Amino acid swaps in a minibinder for a cyanobacterial HTH crp-type domain

The target is an HTH crp-type domain-containing protein from Cyanophyceae.

Target sequence: MRQQNFRAIVRLEHYLEHVAATQGTVAVAEGEALRARLTYYQIARAIGITYKECVRLFKQLQSGVNYQRGGKITVTDWQRLGEMKE

Starting binder sequence: SEEEKEEVLKLKKDIKSAIEKYLKKPSKKNKKKIDDLLEKLGKYLVITQLDPGVLEDVAVHIAVSEEYEDDEDEIKKGHKKALKILNKDIKANQ

Folding the sequences together gives this model.
């Protein structure tokens, strides 16, 4: 059980990987769009953070993931997201 | 359902009032009220599967403005933008 210093950013990246793996992606010009629509509210509830924290995390990660209103999420650089994990 | 949409509208009005109070008297208490109501509405939208619509923009303007720690003018500016969006949405749904 790994936990003590688990960051919200790591939980977010892991959650996006999980959703991509279980619900699929579509190739687009800028990367891989998640087939699932995941709003800030849904993600925040799923990984145990506030809505405002979720918004800030996506801003921090904007070099590797794009969020559009309505939960339209495109991962533009999976490697960059993974580098922020550990 | 119609009852769920009415509850969402009520929560939007509660958030509007909380933002207006904060803008008249900025304080940690008034700020916390806004944050608590945003979380309450967000949880409700998840449970009911209703589309948050422009409420994402409301929360984004608030959250992004708060990155300017100790810059009260920038924080107020973000809350004013959020309020303008929320007012327009409430009027469209009355």
């Amino acid at each position: 059980m790994r936990q003590q210093n688990f960051r919200a950013i790591v939980r977010l990246e892991h959650y996006l990987e999980h959703v991509a793996a279980t619900q699929g992606t579509v190739a687009v010009a800028e990367g891989e769009a998640l087939r699932a629509r995941l709003t800030y509210y849904q993600i925040a509830r799923a990984i145990g953070i506030t809505y405002k924290e979720c918004v800030r995390l996506f801003k921090q990660l904007q070099s590797g993931v794009n969020y559009q209103r309505g939960g339209k999420i495109t991962v533009t650089d999976w490697q960059r997201l993974g580098e922020m994990k550990e | 359902s119609e009852e769920e949409k009415e509850e969402v509208l009520k929560l939007k009005k509660d958030i509007k009032s909380a933002i207006e109070k904060y803008l008249k008297k900025p304080s940690k208490k008034n700020k916390k009220k806004i944050d608590d109501l945003l979380e309450k509405l967000g949880k409700y939208l998840v449970i009911t599967q209703l589309d948050p619509g422009v409420l994402e923009d409301v929360a984004v303007h608030i959250a992004v403005s708060e990155e300017y720690e100790d810059d009260e003018d920038e924080i107020k500016k973000g809350h004013k933008k959020a309020l303008k969006i929320l007012n327009k949405d409430i009027k469209a749904n009355q």

All structures and outcomes here are computed from predicted complexes, and none is measured.

1. With E56D in place, the binder's predicted hold on the target stays about the same. Glu56, in the binder's third helix, lies against the target's Tyr40, Tyr67 and Arg69, and hydrogen bonds to Tyr67 and the backbone of Gly70. The shorter Asp gives up Arg69 but keeps the rest, along with a hydrogen bond to the target's Tyr51. Either acid seems able to serve these polar partners, and the starting sequence remains the working design.

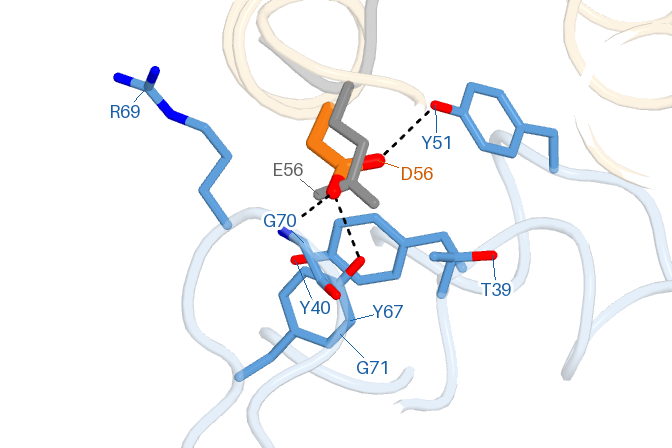
E56D is shown near the target's Tyr40, Tyr51, Tyr67, Arg69 and Gly70, with the old side chain in gray, the new one in orange and target residues in blue. Dashes in these pictures mark polar contacts in a single prediction; a bond that most other predictions lack is treated as absent in the text.

2. D35N and E67G together make predicted binding weaker. In the working design, Asp35 on the second helix forms a salt bridge with the target's Lys52, while Glu67 on the third only grazes the target's Arg56 and Lys59. The variant cannot be placed reliably on the target. Both swaps remove negative charge near basic residues, and glycine may also loosen the helix, so the loss cannot be assigned to either one. Neither is kept.

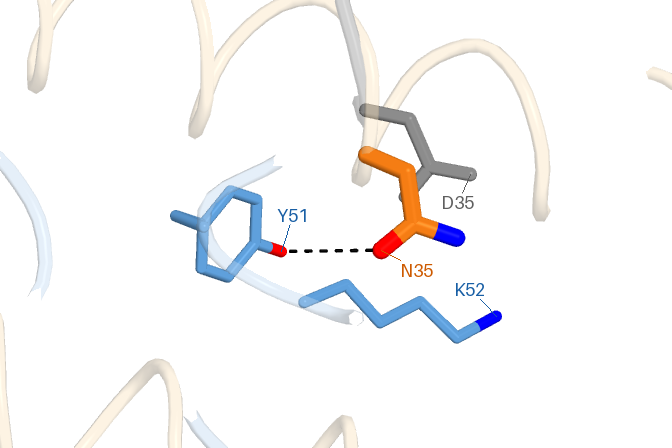
D35N is shown with the target's Tyr51 and Lys52.

3. Next to the working design, the G42A variant is predicted to bind far better. Gly42, in the binder's second helix, hardly reaches the target's Tyr41, whereas the methyl group of Ala rests against both Tyr41 and Tyr51. Around it, the binder's Leu38 now meets Tyr51, and its Glu39 and Lys43 meet Tyr41, although Glu39 loses its contact with the target's Thr50 and its hydrogen bond to the Tyr51 backbone. The methyl probably fills a small gap between the aromatic rings, and alanine also favors a helix more than glycine does. G42A joins the working design.

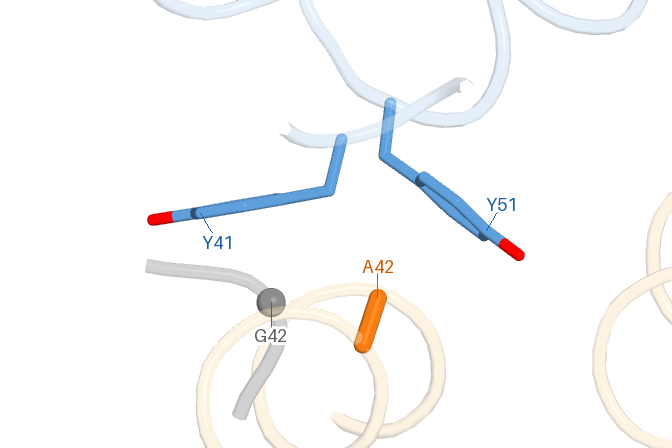
G42A is shown with the target's Tyr41 and Tyr51.

4. P52L is expected to lower affinity for the target. Pro52 sits in the loop between the binder's second and third helices and touches the target's Gly70, while Leu touches the target's Thr39 instead. Farther along, the binder's Glu56 loses contact with the target's Arg69, and its Glu66 loses a salt bridge to the target's Arg56. The rigid proline may help set the position of the third helix, and it stays.

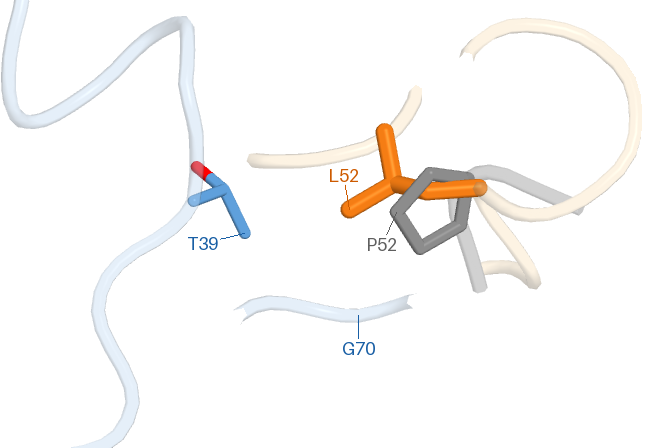
P52L is shown with the target's Thr39 and Gly70.

5. D57L probably impairs binding severely, according to the prediction. Asp57, in the binder's third helix, forms a salt bridge with Arg69 in a target loop. With Leu there, no dependable binding arrangement emerges. A hydrocarbon side chain cannot answer the arginine's charge, which suggests that this pairing is an important anchor. The working design keeps Asp57.

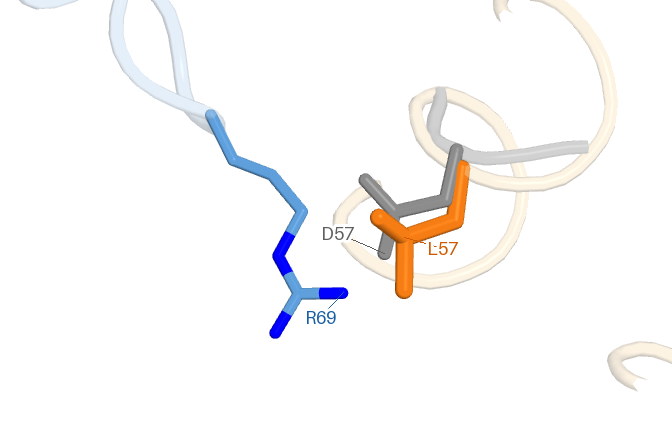
D57L is shown by the target's Arg69, with the variant laid onto the earlier design's pose.

6. Following E39K, modelled binding is greatly reduced. Glu39, on the binder's second helix, lies against the target's Tyr41 and Tyr51, and the Lys variant finds no well-defined position on the target. Since Glu39 has no salt bridge to lose, its contacts do not fully explain the result. One possibility is that a positive charge is unwelcome on a target face already rich in lysine and arginine. The swap is dropped.

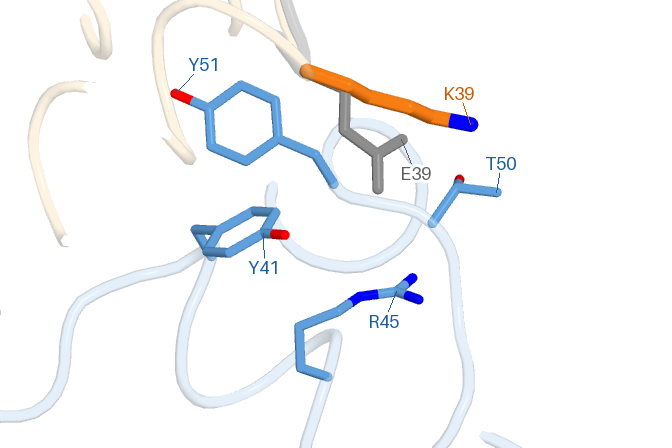
E39K is shown with the target's Tyr41, Arg45, Thr50 and Tyr51, with the variant laid onto the earlier design's pose.

7. When A42V and E69V are both present, the binder's computed hold loosens sharply. Before the swaps, the binder's Ala42 nestles against the target's Tyr41 and Tyr51, and its loop residue Glu69 forms a salt bridge with the target's Arg2. Afterward, the placement of the binder is uncertain. Crowding at the tyrosines, loss of the charge pair or both could be responsible, and this design cannot separate them. Both swaps are discarded.

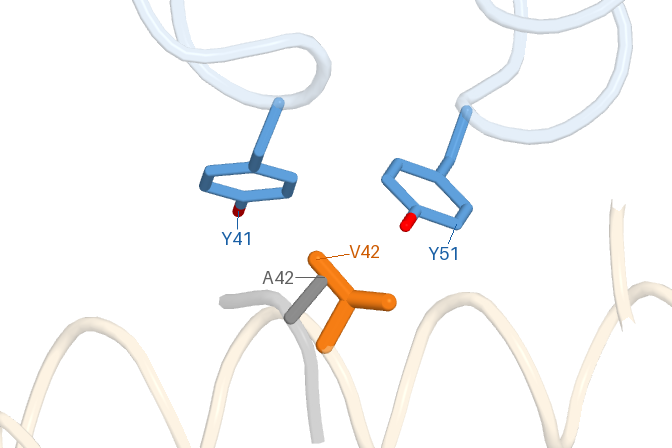
A42V is shown with the target's Tyr41 and Tyr51.

8. A63Q makes predicted binding much weaker. Ala63, in the binder's third helix, sits against Lys52 and Val55 on a target helix, and the Gln variant yields no trustworthy complex. Glutamine is long and ends in a polar amide, which may be hard to accommodate beside a valine and the hydrocarbon stem of a lysine. The working design is unchanged.

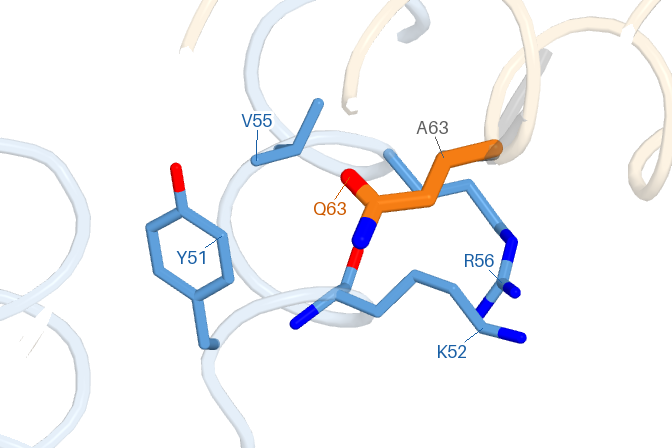
A63Q is shown with the target's Tyr51, Lys52, Val55 and Arg56, with the variant laid onto the earlier design's pose.

9. Compared with the working design, the L38W variant is predicted to bind far worse. Both Leu and Trp at this second-helix position touch the target's Tyr51, but the surroundings change. The binder's Glu39 leaves the target's Tyr41 and returns to Thr50 and the Tyr51 backbone, as it was before G42A. The binder's Pro52 also parts from the target's Gly70, and its Ala63 from the target's Lys52. The bulky indole seems to nudge the binder out of its closer fit, so Leu38 stays.

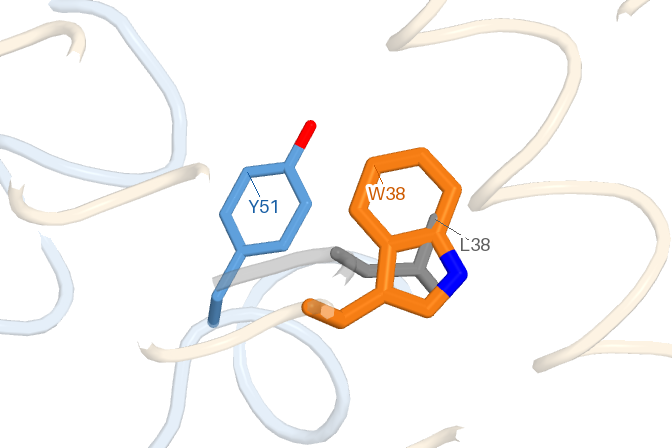
L38W is shown with the target's Tyr51.

10. L55F is expected to leave affinity essentially intact. Leu55, in the binder's third helix, only brushes the target's Tyr51, and Phe does no more. One hydrophobic side chain apparently substitutes for another here, without the ring finding any useful stacking partner on the target. The working design retains Leu55.

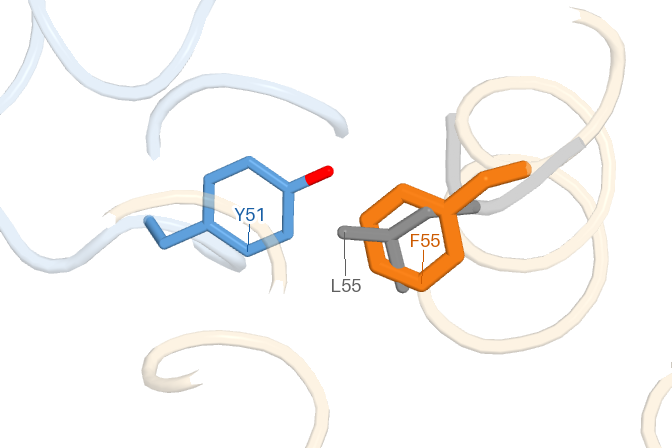
L55F is shown with the target's Tyr51.

11. K43D with E66D probably impairs binding a great deal, as modelled. On the binder's second helix, Lys43 lies along the target's Tyr41, and Asp trades this for a salt bridge to the target's Arg45. On the third helix, Glu66 pairs with the target's Lys52 and Arg56, while the shorter Asp reaches only Lys52. The binder's Glu39 also slips from the target's Tyr41 toward Thr50. Either swap could carry the cost, but a new salt bridge evidently does not guarantee a better design. Neither goes forward.

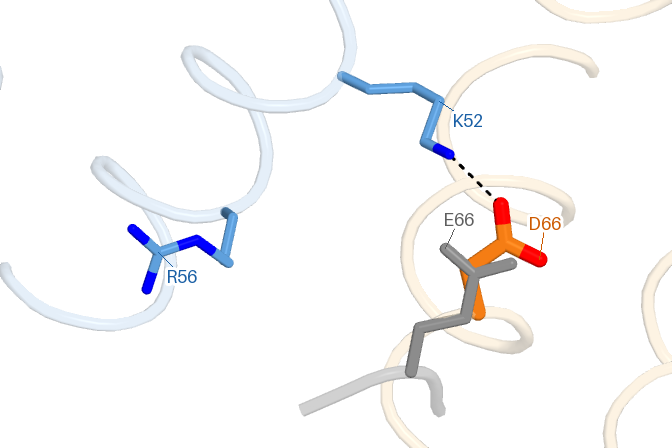
E66D is shown with the target's Lys52 and Arg56.

12. Following E67D, predicted binding is about the same. In the working design, Glu67 on the third helix rests against the target's Arg56, and Asp turns that contact into a salt bridge. Meanwhile, the binder's Ala63 loses touch with the target's Lys52. The changes may offset each other, or a charge pair at the edge of the interface may simply add little. Glu67 is retained.

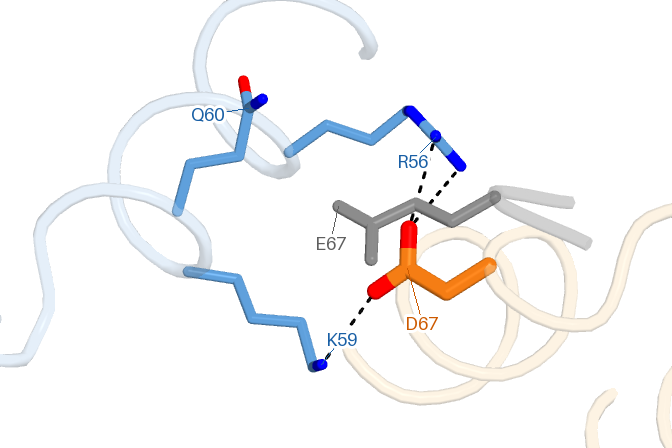
E67D is shown with the target's Arg56, Lys59 and Gln60.

13. With E56Y present, the binder's predicted hold loosens drastically. The binder's Glu56 fits among the target's Tyr40, Tyr67 and Arg69, hydrogen bonding to Tyr67 and the Gly70 backbone, and the Tyr variant has no convincing docked arrangement. Because Asp is tolerated here, the site seems to need a modestly sized acid more than an exact length. Tyrosine adds a large ring and removes the carboxylate, and the swap is set aside.

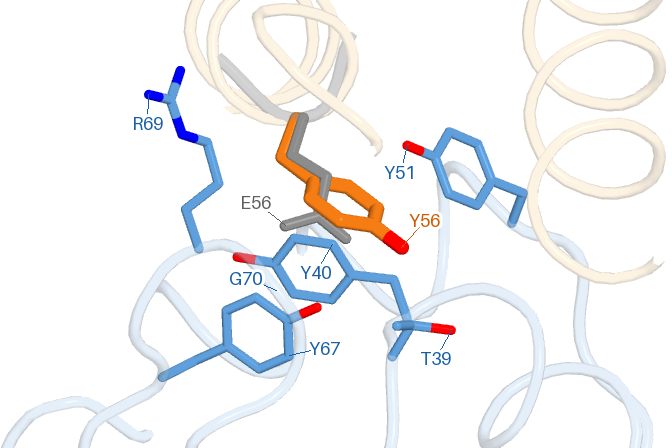
E56Y is shown with the target's Tyr40, Tyr51, Tyr67, Arg69 and Gly70, with the variant laid onto the earlier design's pose.

14. A63V makes predicted binding stronger. Like Ala, Val at this third-helix position contacts the target's Lys52 and Val55, and it extends to Arg56 as well, though the binder's Pro52 loses contact with the target's Gly70. Taken with the glutamine result, this suggests room for a little more bulk, provided it is compact and nonpolar. A63V joins G42A in the working design.

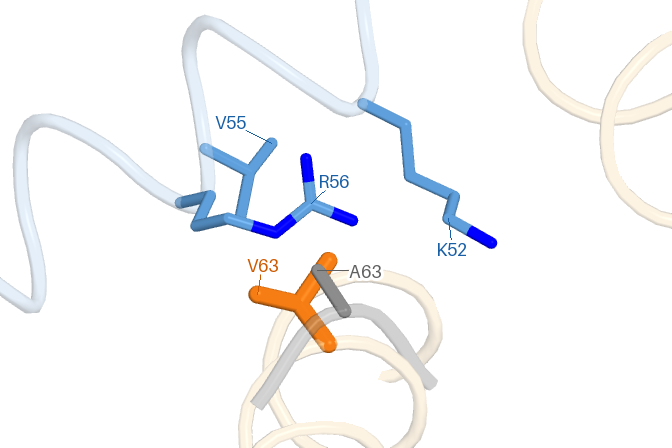
A63V is shown with the target's Lys52, Val55 and Arg56.

15. Next to the working design, the L55R variant is predicted to bind far worse. The binder's Leu55 makes only glancing contact with the target's Tyr51, yet with Arg the complex can no longer be modelled with confidence. So slight a contact does not explain the drop. As Phe is tolerated, hydrophobic character may matter here for the binder's own packing, or the added positive charge may repel the target. Leu55 stays.

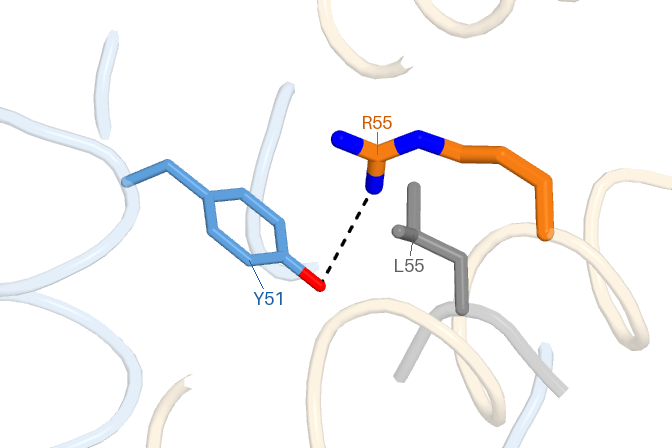
L55R is shown with the target's Tyr51.

16. A42V, this time alone, is expected to lower affinity greatly. Val still touches the target's Tyr41 and Tyr51, as Ala does, but the binder's Leu38 loses Tyr51 and its Glu39 loses both tyrosines. A new contact between the binder's Val60 and the target's Tyr40 does not compensate. The branched side chain probably acts as a wedge, holding the second helix away from the rings. Glycine thus appears too small and valine too large, and Ala42 remains.

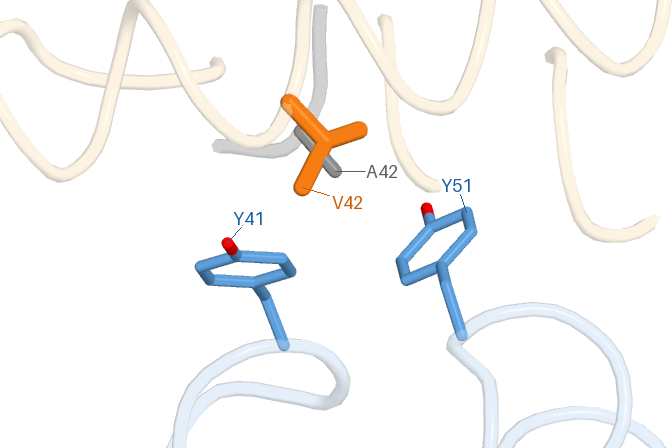
A42V is shown with the target's Tyr41 and Tyr51.

17. K31E with S65A probably improves binding, according to the prediction. Lys31, on the binder's second helix, places a positive charge near the target's Lys52, and Glu replaces that repulsion with a salt bridge. Position 65, on the third helix, has no consistent target contact as either Ser or Ala. The binder's Val60 also gains the target's Tyr40, while its Glu56 loses Arg69. The charge reversal is the more visible explanation, but alanine could stabilize the helix, and neither swap is tested alone. Both enter the working design.

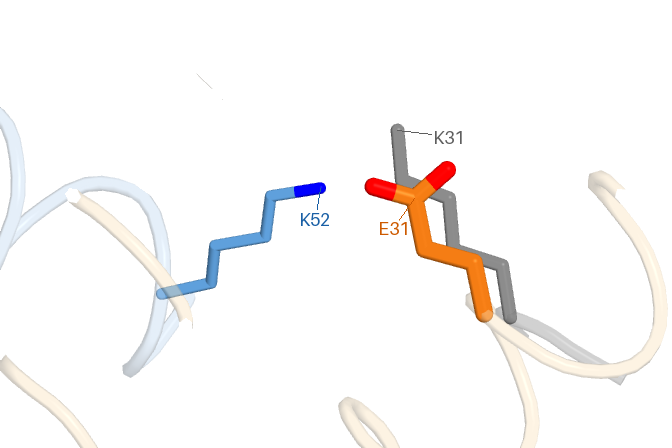
K31E is shown with the target's Lys52.

The best design overall carries K31E, G42A, A63V and S65A. It is predicted to bind far better than the starting sequence, with a confidently modelled interface.

Final binder sequence: SEEEKEEVLKLKKDIKSAIEKYLKKPSKKNEKKIDDLLEKLAKYLVITQLDPGVLEDVAVHIVVAEEYEDDEDEIKKGHKKALKILNKDIKANQ

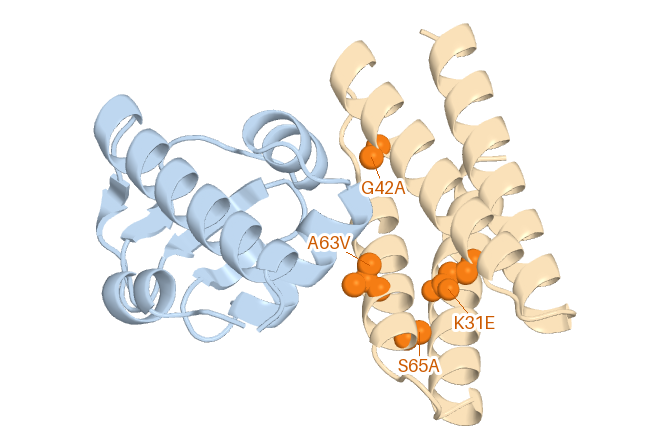
The whole final complex is shown with the target in pale blue, the binder in pale orange and the side chains that differ from the start as orange spheres.

For this target, the predictions favor a close nonpolar fit flanked by acidic side chains. The binder's second helix meets the target's Tyr41 and Tyr51 through Leu38, Glu39, Ala42, Lys43 and Val46, and alanine is the best size tried at position 42. On the third helix, Ala59 and Val60 cover the target's Tyr51 and Tyr40, and position 63 prefers a compact hydrophobe such as valine against the target's Val55 and Arg56. Proline is favored over leucine in the connecting loop at position 52.

Among the polar positions, the predictions favor Glu or Asp at binder position 56, facing the target's Tyr67 and Gly70, and Asp57 opposite the target's Arg69. The binder's Glu31, Asp35 and Glu66 surround the target's Lys52, though each of these positions is varied only alongside another. The changes to avoid are extra bulk at binder positions 38 and 42, an aromatic ring at 56, a long polar side chain at 63, loss of the acid at 57, and positive charge at 39 or 55.